The target is a DUF1476 domain-containing protein from a Rhodospirillales bacterium.

Target sequence: MVGFHKASKTQEHKHKVQEDLEFKAVARRNKLAGLWAAELLGLIGHAAMDYAKSVVHADFEEKGDEDVVRKLAQDLEGKADHQTIRQKLAEFLHIARKEVHEENKS

Starting minibinder sequence: SKESREVASKLFSIISNMPPKDAREFIARLREIAKTFPEGSEDRKRFEYIIRKLEVFLEVFEENQ

Predicted complex (target, then binder):
């Protein structure tokens, strides 16, 4: 029983750590997506950063990616479609997970 | 819910208009307020979710000051 209890505690701890890293990765993904979209919109400097902040904010209220996808699709009408946006979000999430994981090792 | 969305939007607006140091202190106060909610309650879970989103927002954008 001790072995099962220890394994259960270890799995619980790993789950909590993974959840924390995923929160960080999703926020970073949204920043990366926002900067990519800002470039397509011709925004630079402070304006590009303010736009990226708005994309990160779009994800605040509900779990899932649909609010972010909807915002990007609306803002990028004529420049990128839903499929391109979903592909970019997946690419940025992969990058963000790697970056957040490496930062957690430090 | 509409109430949770409004709270999240107001807190985001407040945090976005603060220097990062003040924003971190504000978030620390929000964490203390969350502790006054019953442990395991849905209200506490929703509030803690919003607080965590604010924390990661600050972390992501501190690098670009």
């Amino acid at each position: 029983m001790v072995g099962f209890h220890k394994a259960s505690k270890t799995q619980e701890h790993k789950h909590k750590v993974q959840e924390d890293l995923e929160f960080k990765a999703v926020a970073r993904r949204n920043k990366l997506a926002g900067l990519w979209a800002a470039e397509l919109l011709g925004l630079i400097g402070h304006a590009a950063m303010d736009y990226a902040k708005s994309v990160v904010h779009a994800d605040f209220e509900e779990k899932g990616d649909e609010d972010v996808v909807r915002k990007l699709a609306q803002d990028l009408e004529g420049k990128a479609d839903h499929q391109t946006i979903r592909q970019k979000l997946a690419e940025f999430l992969h990058i963000a997970r790697k970056e957040v994981h490496e930062e957690n090792k430090s | 819910s509409k109430e949770s969305r409004e709270v999240a939007s107001k807190l985001f607006s407040i945090i976005s208009n603060m220097p990062p140091k003040d924003a971190r202190e504000f978030i620390a106060r929000l964490r203390e307020i969350a502790k006054t909610f019953p442990e395991g309650s849905e209200d506490r879970k929703r509030f803690e979710y919003i607080i965590r989103k604010l924390e990661v927002f600050l972390e992501v954008f501190e690098e670009n000051q």

All structures and binding outcomes here are computational predictions, and none comes from an experiment.

What happens if the starting design, our first template, takes S9K in helix 1 and L54Y, V56M and F61D in helix 3?

Prediction: Predicted affinity falls sharply, and the template stays. No reliable bound arrangement emerges. Binder F61 originally rests against target K31, M49, A52, K53 and V56, so a charged aspartate plausibly suits this largely nonpolar patch poorly, though any of the changes could contribute.

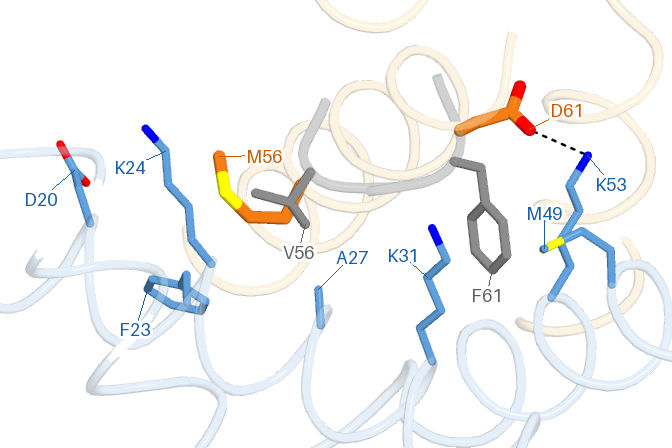
F61D and V56M, old side chains gray and new ones orange, with target residues including F23, K31 and M49 in blue. Here and below, any dashes link polar atoms that lie close in one sampled model; the description keeps to bonds found in a majority of the models.

What does F57E, in helix 3, do alone?

Prediction: The variant is expected to be a weaker binder and is dropped. The phenylalanine lies against target K53, V56 and F60, whereas glutamate reaches only V56. Contacts also shift elsewhere, but losing hydrophobic cover is the likely cost.

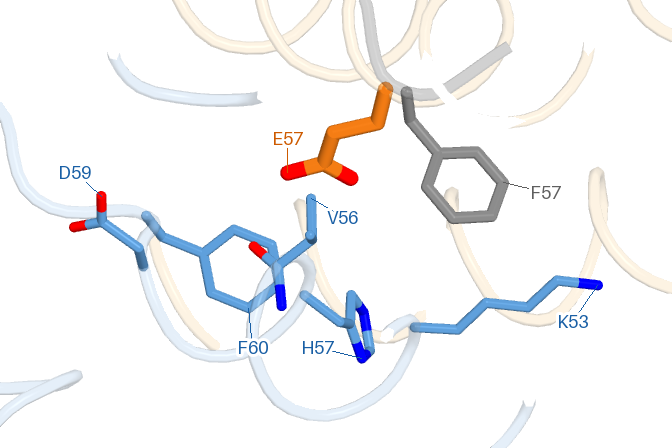
F57E beside target K53, V56 and F60.

How do A8G, S13V and S16A in helix 1 fare with Y49T in helix 3?

Prediction: Predicted affinity rises, and this becomes the template. T49 keeps the tyrosine's contact with target F23 but not K63. Binder G8 and V13 only graze the target, and A16 stays clear. Binder S9 gains hydrogen bonds to target H57, while salt bridges to target E62 and D59 disappear. No single change can take the credit.

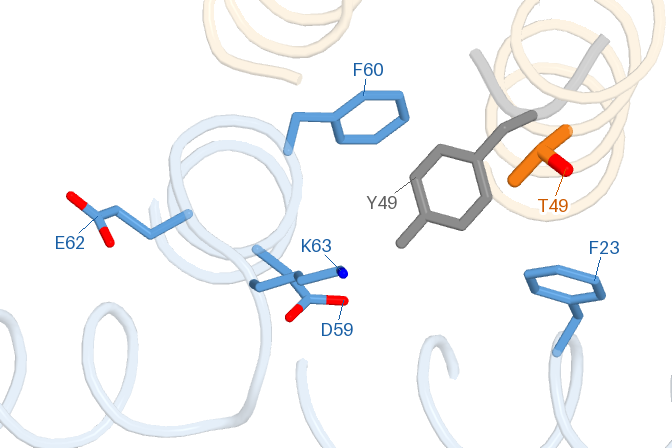
Y49T with target F23, E62 and K63.

What follows from T49R and V56A, both in helix 3?

Prediction: The pair is predicted to boost binding, and both enter the template. R49 still touches target F23 and adds a salt bridge to E19, which binder R52 now also reaches. The smaller A56 retains contact with target F23 and K24. Better charge pairing may explain the gain, but this step does not separate the changes.

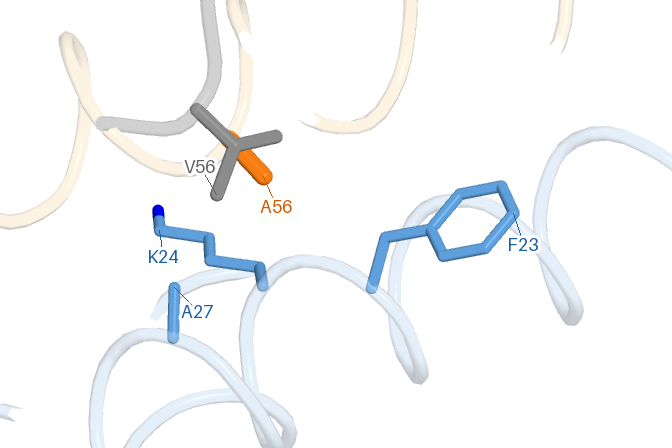
V56A beside target F23, K24 and A27.

Suppose helix 3 takes K53V, L54Y, F57W and E59Q: what then?

Prediction: This is a much poorer predicted binder, and it is discarded. It cannot be placed confidently on the target. In the template, binder K53 and L54 meet target F60, binder F57 meets target K53 and V56, and binder E59 pairs with target K24. Larger rings may crowd this surface.

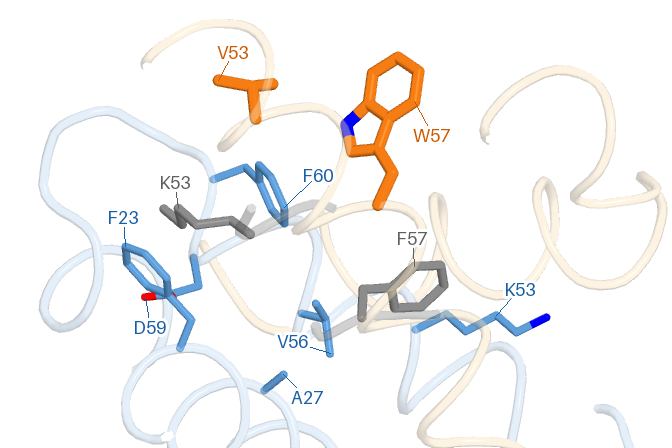
F57W and K53V, overlaid on the earlier design's pose, with target F23, V56 and F60.

How does the template respond to R52E and L54F in helix 3?

Prediction: Predicted affinity is far lower, so neither is kept. Binder R52 forms salt bridges with target E19 and D20 and a hydrogen bond to the K16 backbone. Glutamate loses these and puts a negative charge near D20. Since position 54 still contacts target F60, the charge reversal is the likelier cause.

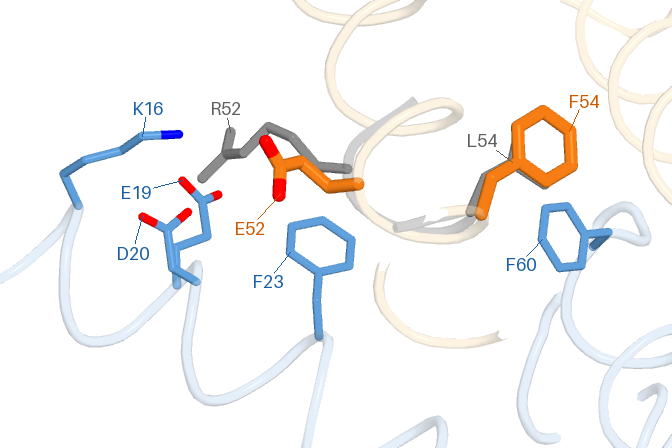
R52E and L54F with target E19, D20 and F60.

What about L54I, A56T and F57L in helix 3, with E63Q in the following loop?

Prediction: The set is predicted to diminish binding greatly and is rejected. I54 loses the leucine's contact with target F60, and Q63 loses the salt bridges to target K24 and R28. L57 trades target K53 for F23, while T56 keeps the same neighbors. Even conservative substitutions can remove contacts that depend on shape or charge.

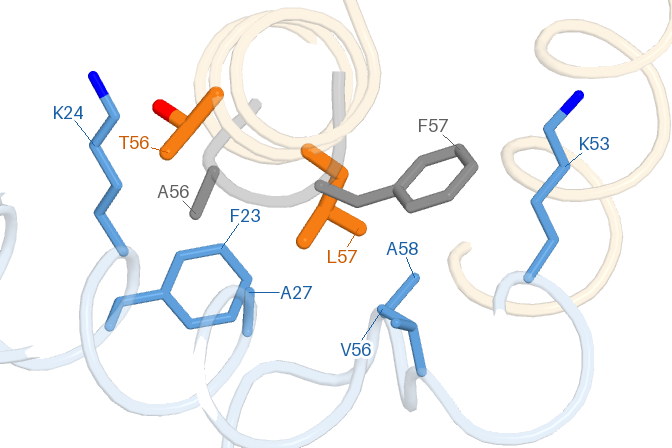
F57L and A56T among target F23, K24, K53 and V56.

What is the effect of F61W, at the end of helix 3?

Prediction: Predicted affinity is about the same, and the template keeps F61. Tryptophan touches the same target residues, K31, M49, A52, K53 and V56, suggesting that this patch accepts a larger ring without rewarding it.

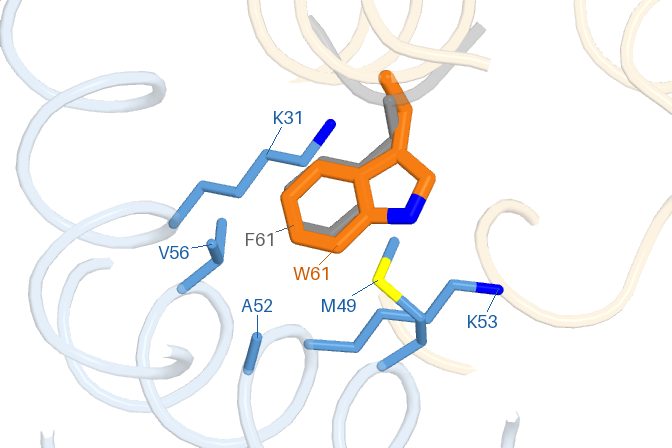
F61W against target K31, M49, A52, K53 and V56.

And if F61W comes with V13Y in helix 1, K53V in helix 3 and N64Y in the tail?

Prediction: A far weaker binder is expected, and the template stands. Y13 loses the valine's contact with target H57, while Y64 gains one with M49. Binder V53 still meets target F23 and F60 but carries no charge. Because F61W alone is neutral, the other changes or their combination probably bear the cost.

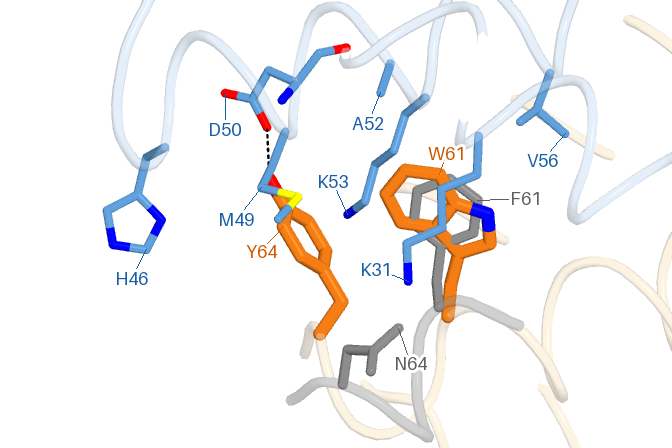
F61W and N64Y near target K31, M49 and K53.

Where do F12R and V13E in helix 1, plus R52H and V60D in helix 3, lead?

Prediction: Predicted affinity falls steeply, and nothing carries forward. The complex is too uncertain to show new contacts. In the template, F12 covers target V56, H57 and F60, and V60 nestles among target K24, A27, R28 and K31. Burying charges there is probably costly, as is removing binder R52.

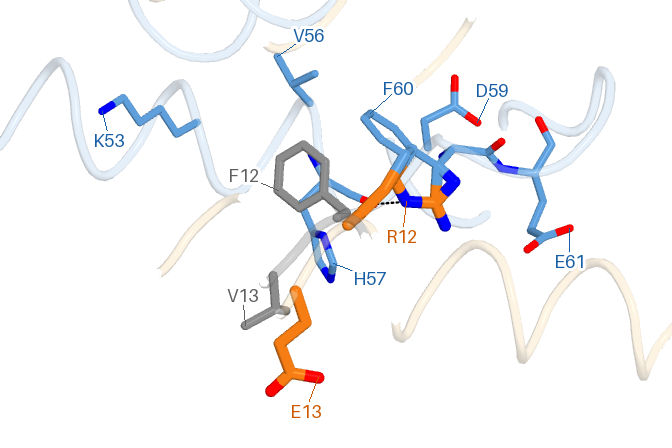
F12R and V13E with target V56, H57 and F60.

What does K53R in helix 3 bring?

Prediction: It gives a better predicted binder, the new template. Arginine keeps the lysine's contacts with target F23 and F60 and adds a hydrogen bond to the D59 backbone, although binder S9 loses a backbone bond to target H57. Its longer reach and broad, hydrogen-donating tip may suit this site.

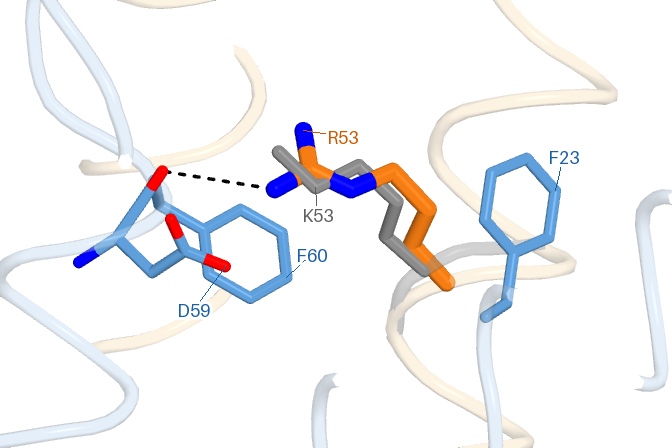
K53R beside target F23, D59 and F60.

How does F12Q in helix 1 fare alongside R49W, R53W and F57D in helix 3?

Prediction: Predicted affinity is much lower, leaving the template as it is. No dependable binding position is found. The changes remove two phenylalanines lying on target K53 and V56, plus arginines that engage target E19 and D59, so hydrophobic and polar contacts probably suffer together.

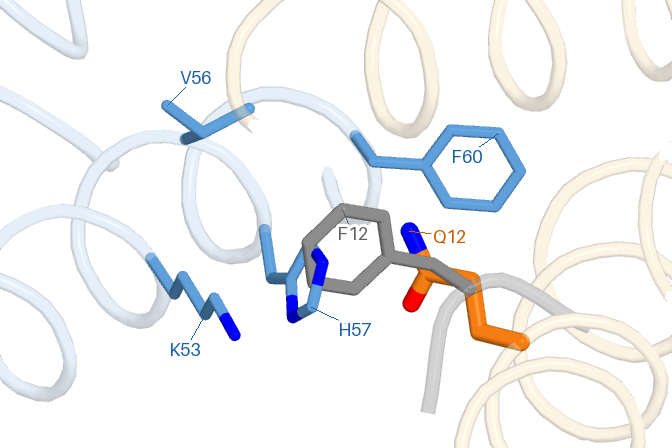
F12Q with target K53, V56, H57 and F60.

What comes of E3A in helix 1 and K21E in helix 2?

Prediction: Predicted binding is essentially unchanged, and neither is adopted. Neither position holds a lasting contact with the target before or after, which likely explains the tolerance.

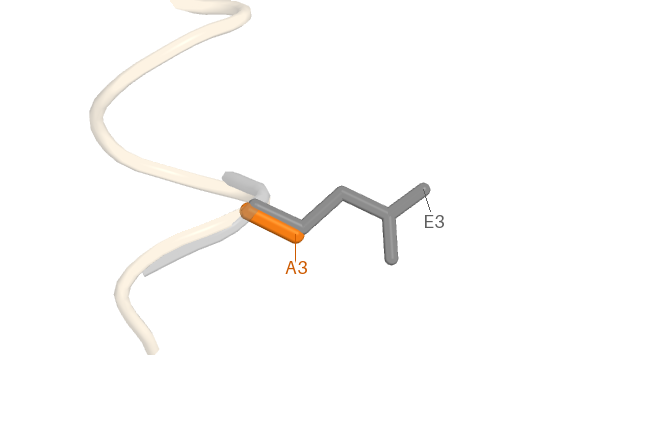
E3A, with no target residue near enough to draw.

How does R52Q, in helix 3, compare with the template?

Prediction: It is expected to be a weaker binder, so R52 stays. Glutamine still touches target F23 and hydrogen-bonds to D20, but loses the salt bridges to E19 and D20 and the contacts with K16. Together with the R52E step, this suggests that positive charge matters here.

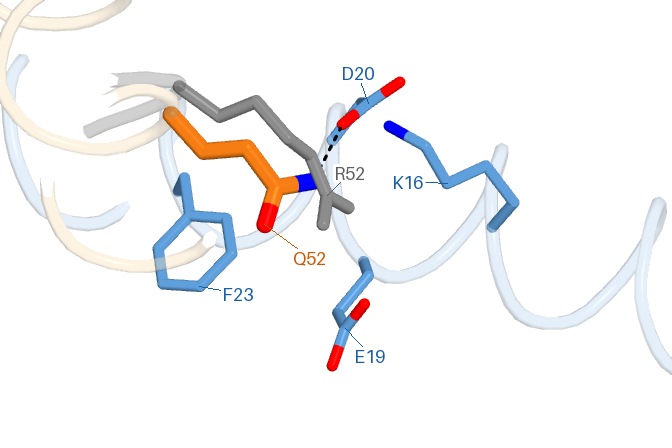
R52Q facing target K16, E19, D20 and F23.

What happens with F37L in a loop and K45F in helix 3?

Prediction: Predicted affinity holds roughly level, and the template is retained. Old and new side chains alike make no stable contact with the target.

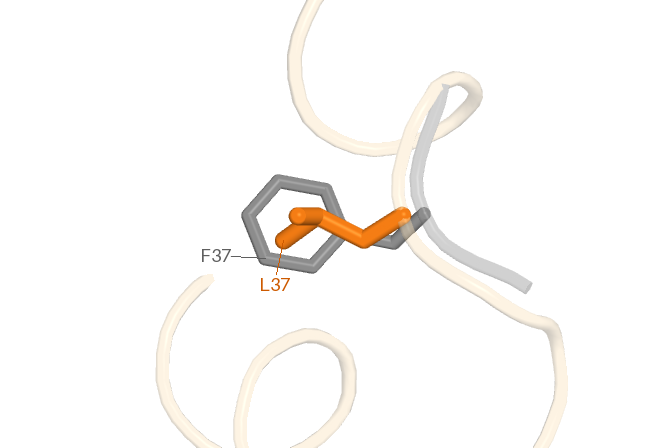
F37L, with no target residue in drawing range.

And if K45F is paired with E48D, also in helix 3?

Prediction: This is a comparable predicted binder and is not taken up. F45 remains off the interface, and D48 merely brushes target K16. Binder S9 gains a hydrogen bond to target E61, while binder R52 sits near the like-charged target K16, with no evident net effect.

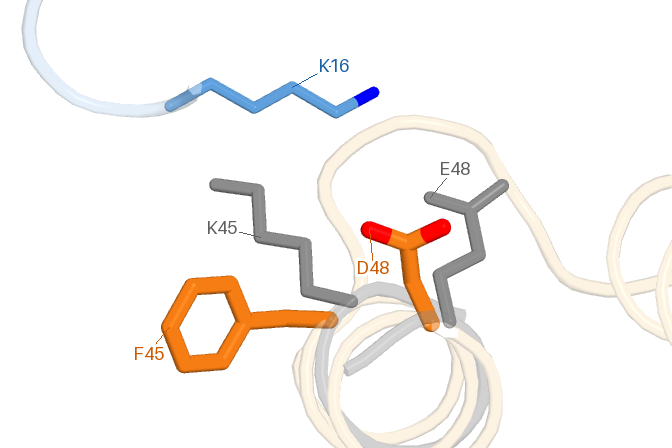
E48D and K45F with target K16.

What results from K2Y, G8W and F12Q in helix 1, with Q65F at the binder's end?

Prediction: These changes are predicted to diminish binding severely and are set aside. W8 gains contacts with target D59 and F60, and F65 with target K31, L35 and M49, while Y2 makes none. Yet Q12 keeps only target H57, losing K53, V56 and F60. The added contacts apparently cannot replace binder F12, though its role is not isolated.

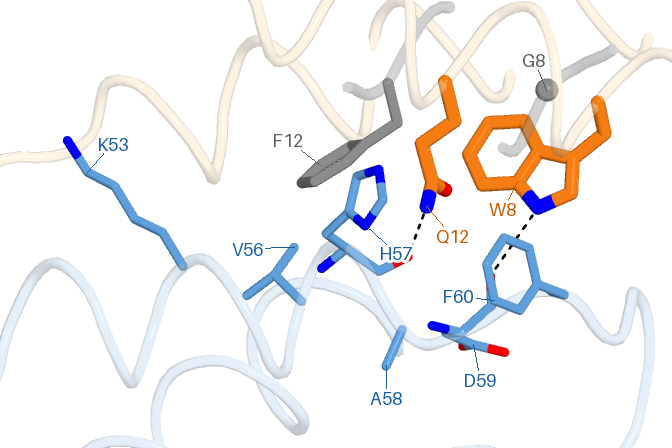
F12Q and G8W near target V56, H57, D59 and F60.

What do R49M, R53K and F61Y in helix 3 do together with E63L in the tail?

Prediction: The result is a far poorer predicted binder, and the template stays. Binder M49 and L63 lose the salt bridges to target E19, K24 and R28. Y61 hydrogen-bonds to target K53 but loses K31, A52 and V56. Binder K53 keeps the backbone bond to target D59 and adds a salt bridge, seemingly too little to compensate.

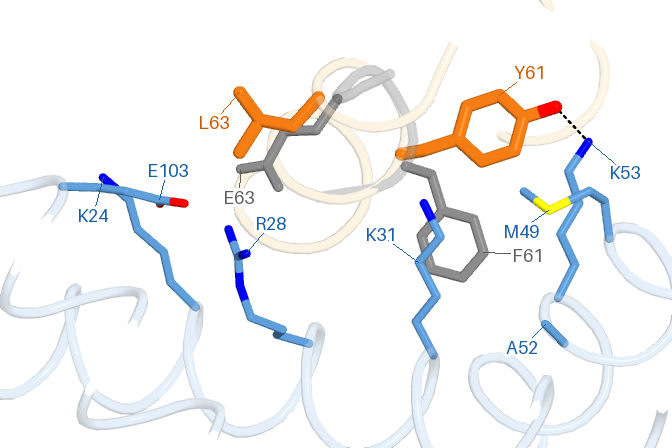
F61Y and E63L with target K24, R28, M49 and K53.

How do F26Y and E32Q, both in helix 2, affect the template?

Prediction: The variant is expected to bind about as strongly, and neither change is carried forward. Neither position touches the target consistently, before or after, which probably explains why an added hydroxyl and a lost charge matter little. Binder R5 gains a hydrogen bond to the backbone of target E61, without apparent benefit.

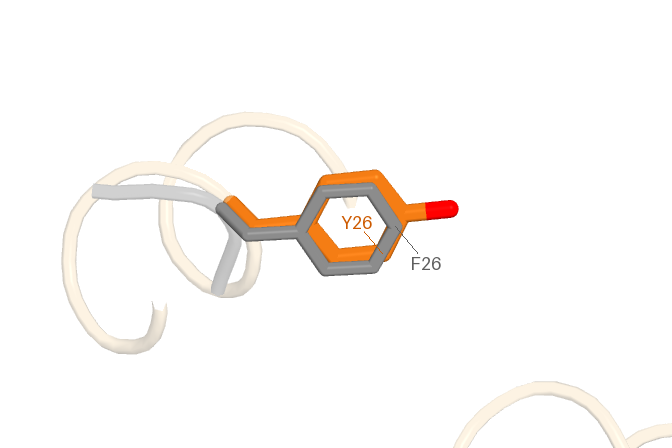
F26Y, with no target residue close enough to show.

The best design overall carries A8G, S13V, S16A, Y49R, K53R and V56A, and its predicted affinity is far higher than the starting design's, with a confidently modelled interface.

Final sequence: SKESREVGSKLFVIIANMPPKDAREFIARLREIAKTFPEGSEDRKRFERIIRRLEAFLEVFEENQ

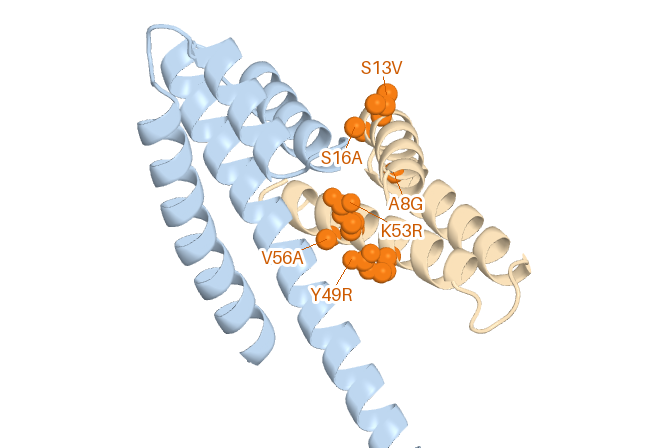
The whole final complex, target pale blue and binder pale orange, with side chains that differ from the start as orange spheres.

The predictions favor a hydrophobic center supplied by binder helices 1 and 3. F12 and F57 cover the target surface around K53 and V56, L54 meets target F60, and V60 fits beside target A27 and K31. Position 61, against target M49 and A52, accepts phenylalanine or tryptophan, and alanine suffices at binder position 56.

Around that center, they favor matched polar partners: arginines at 49 and 52 for target E19 and D20, arginine at 53 for the target D59 backbone, glutamates at 59 and 63 for the basic patch at target K24 and R28, and S9 for target H57. Single changes support binder F57, R52 and R53 most directly, while most other preferences are inferred from contacts and combined changes. The predictions argue against putting charged or polar side chains in place of the central hydrophobic ones, removing the surrounding charges, or expecting gains from remote changes alone.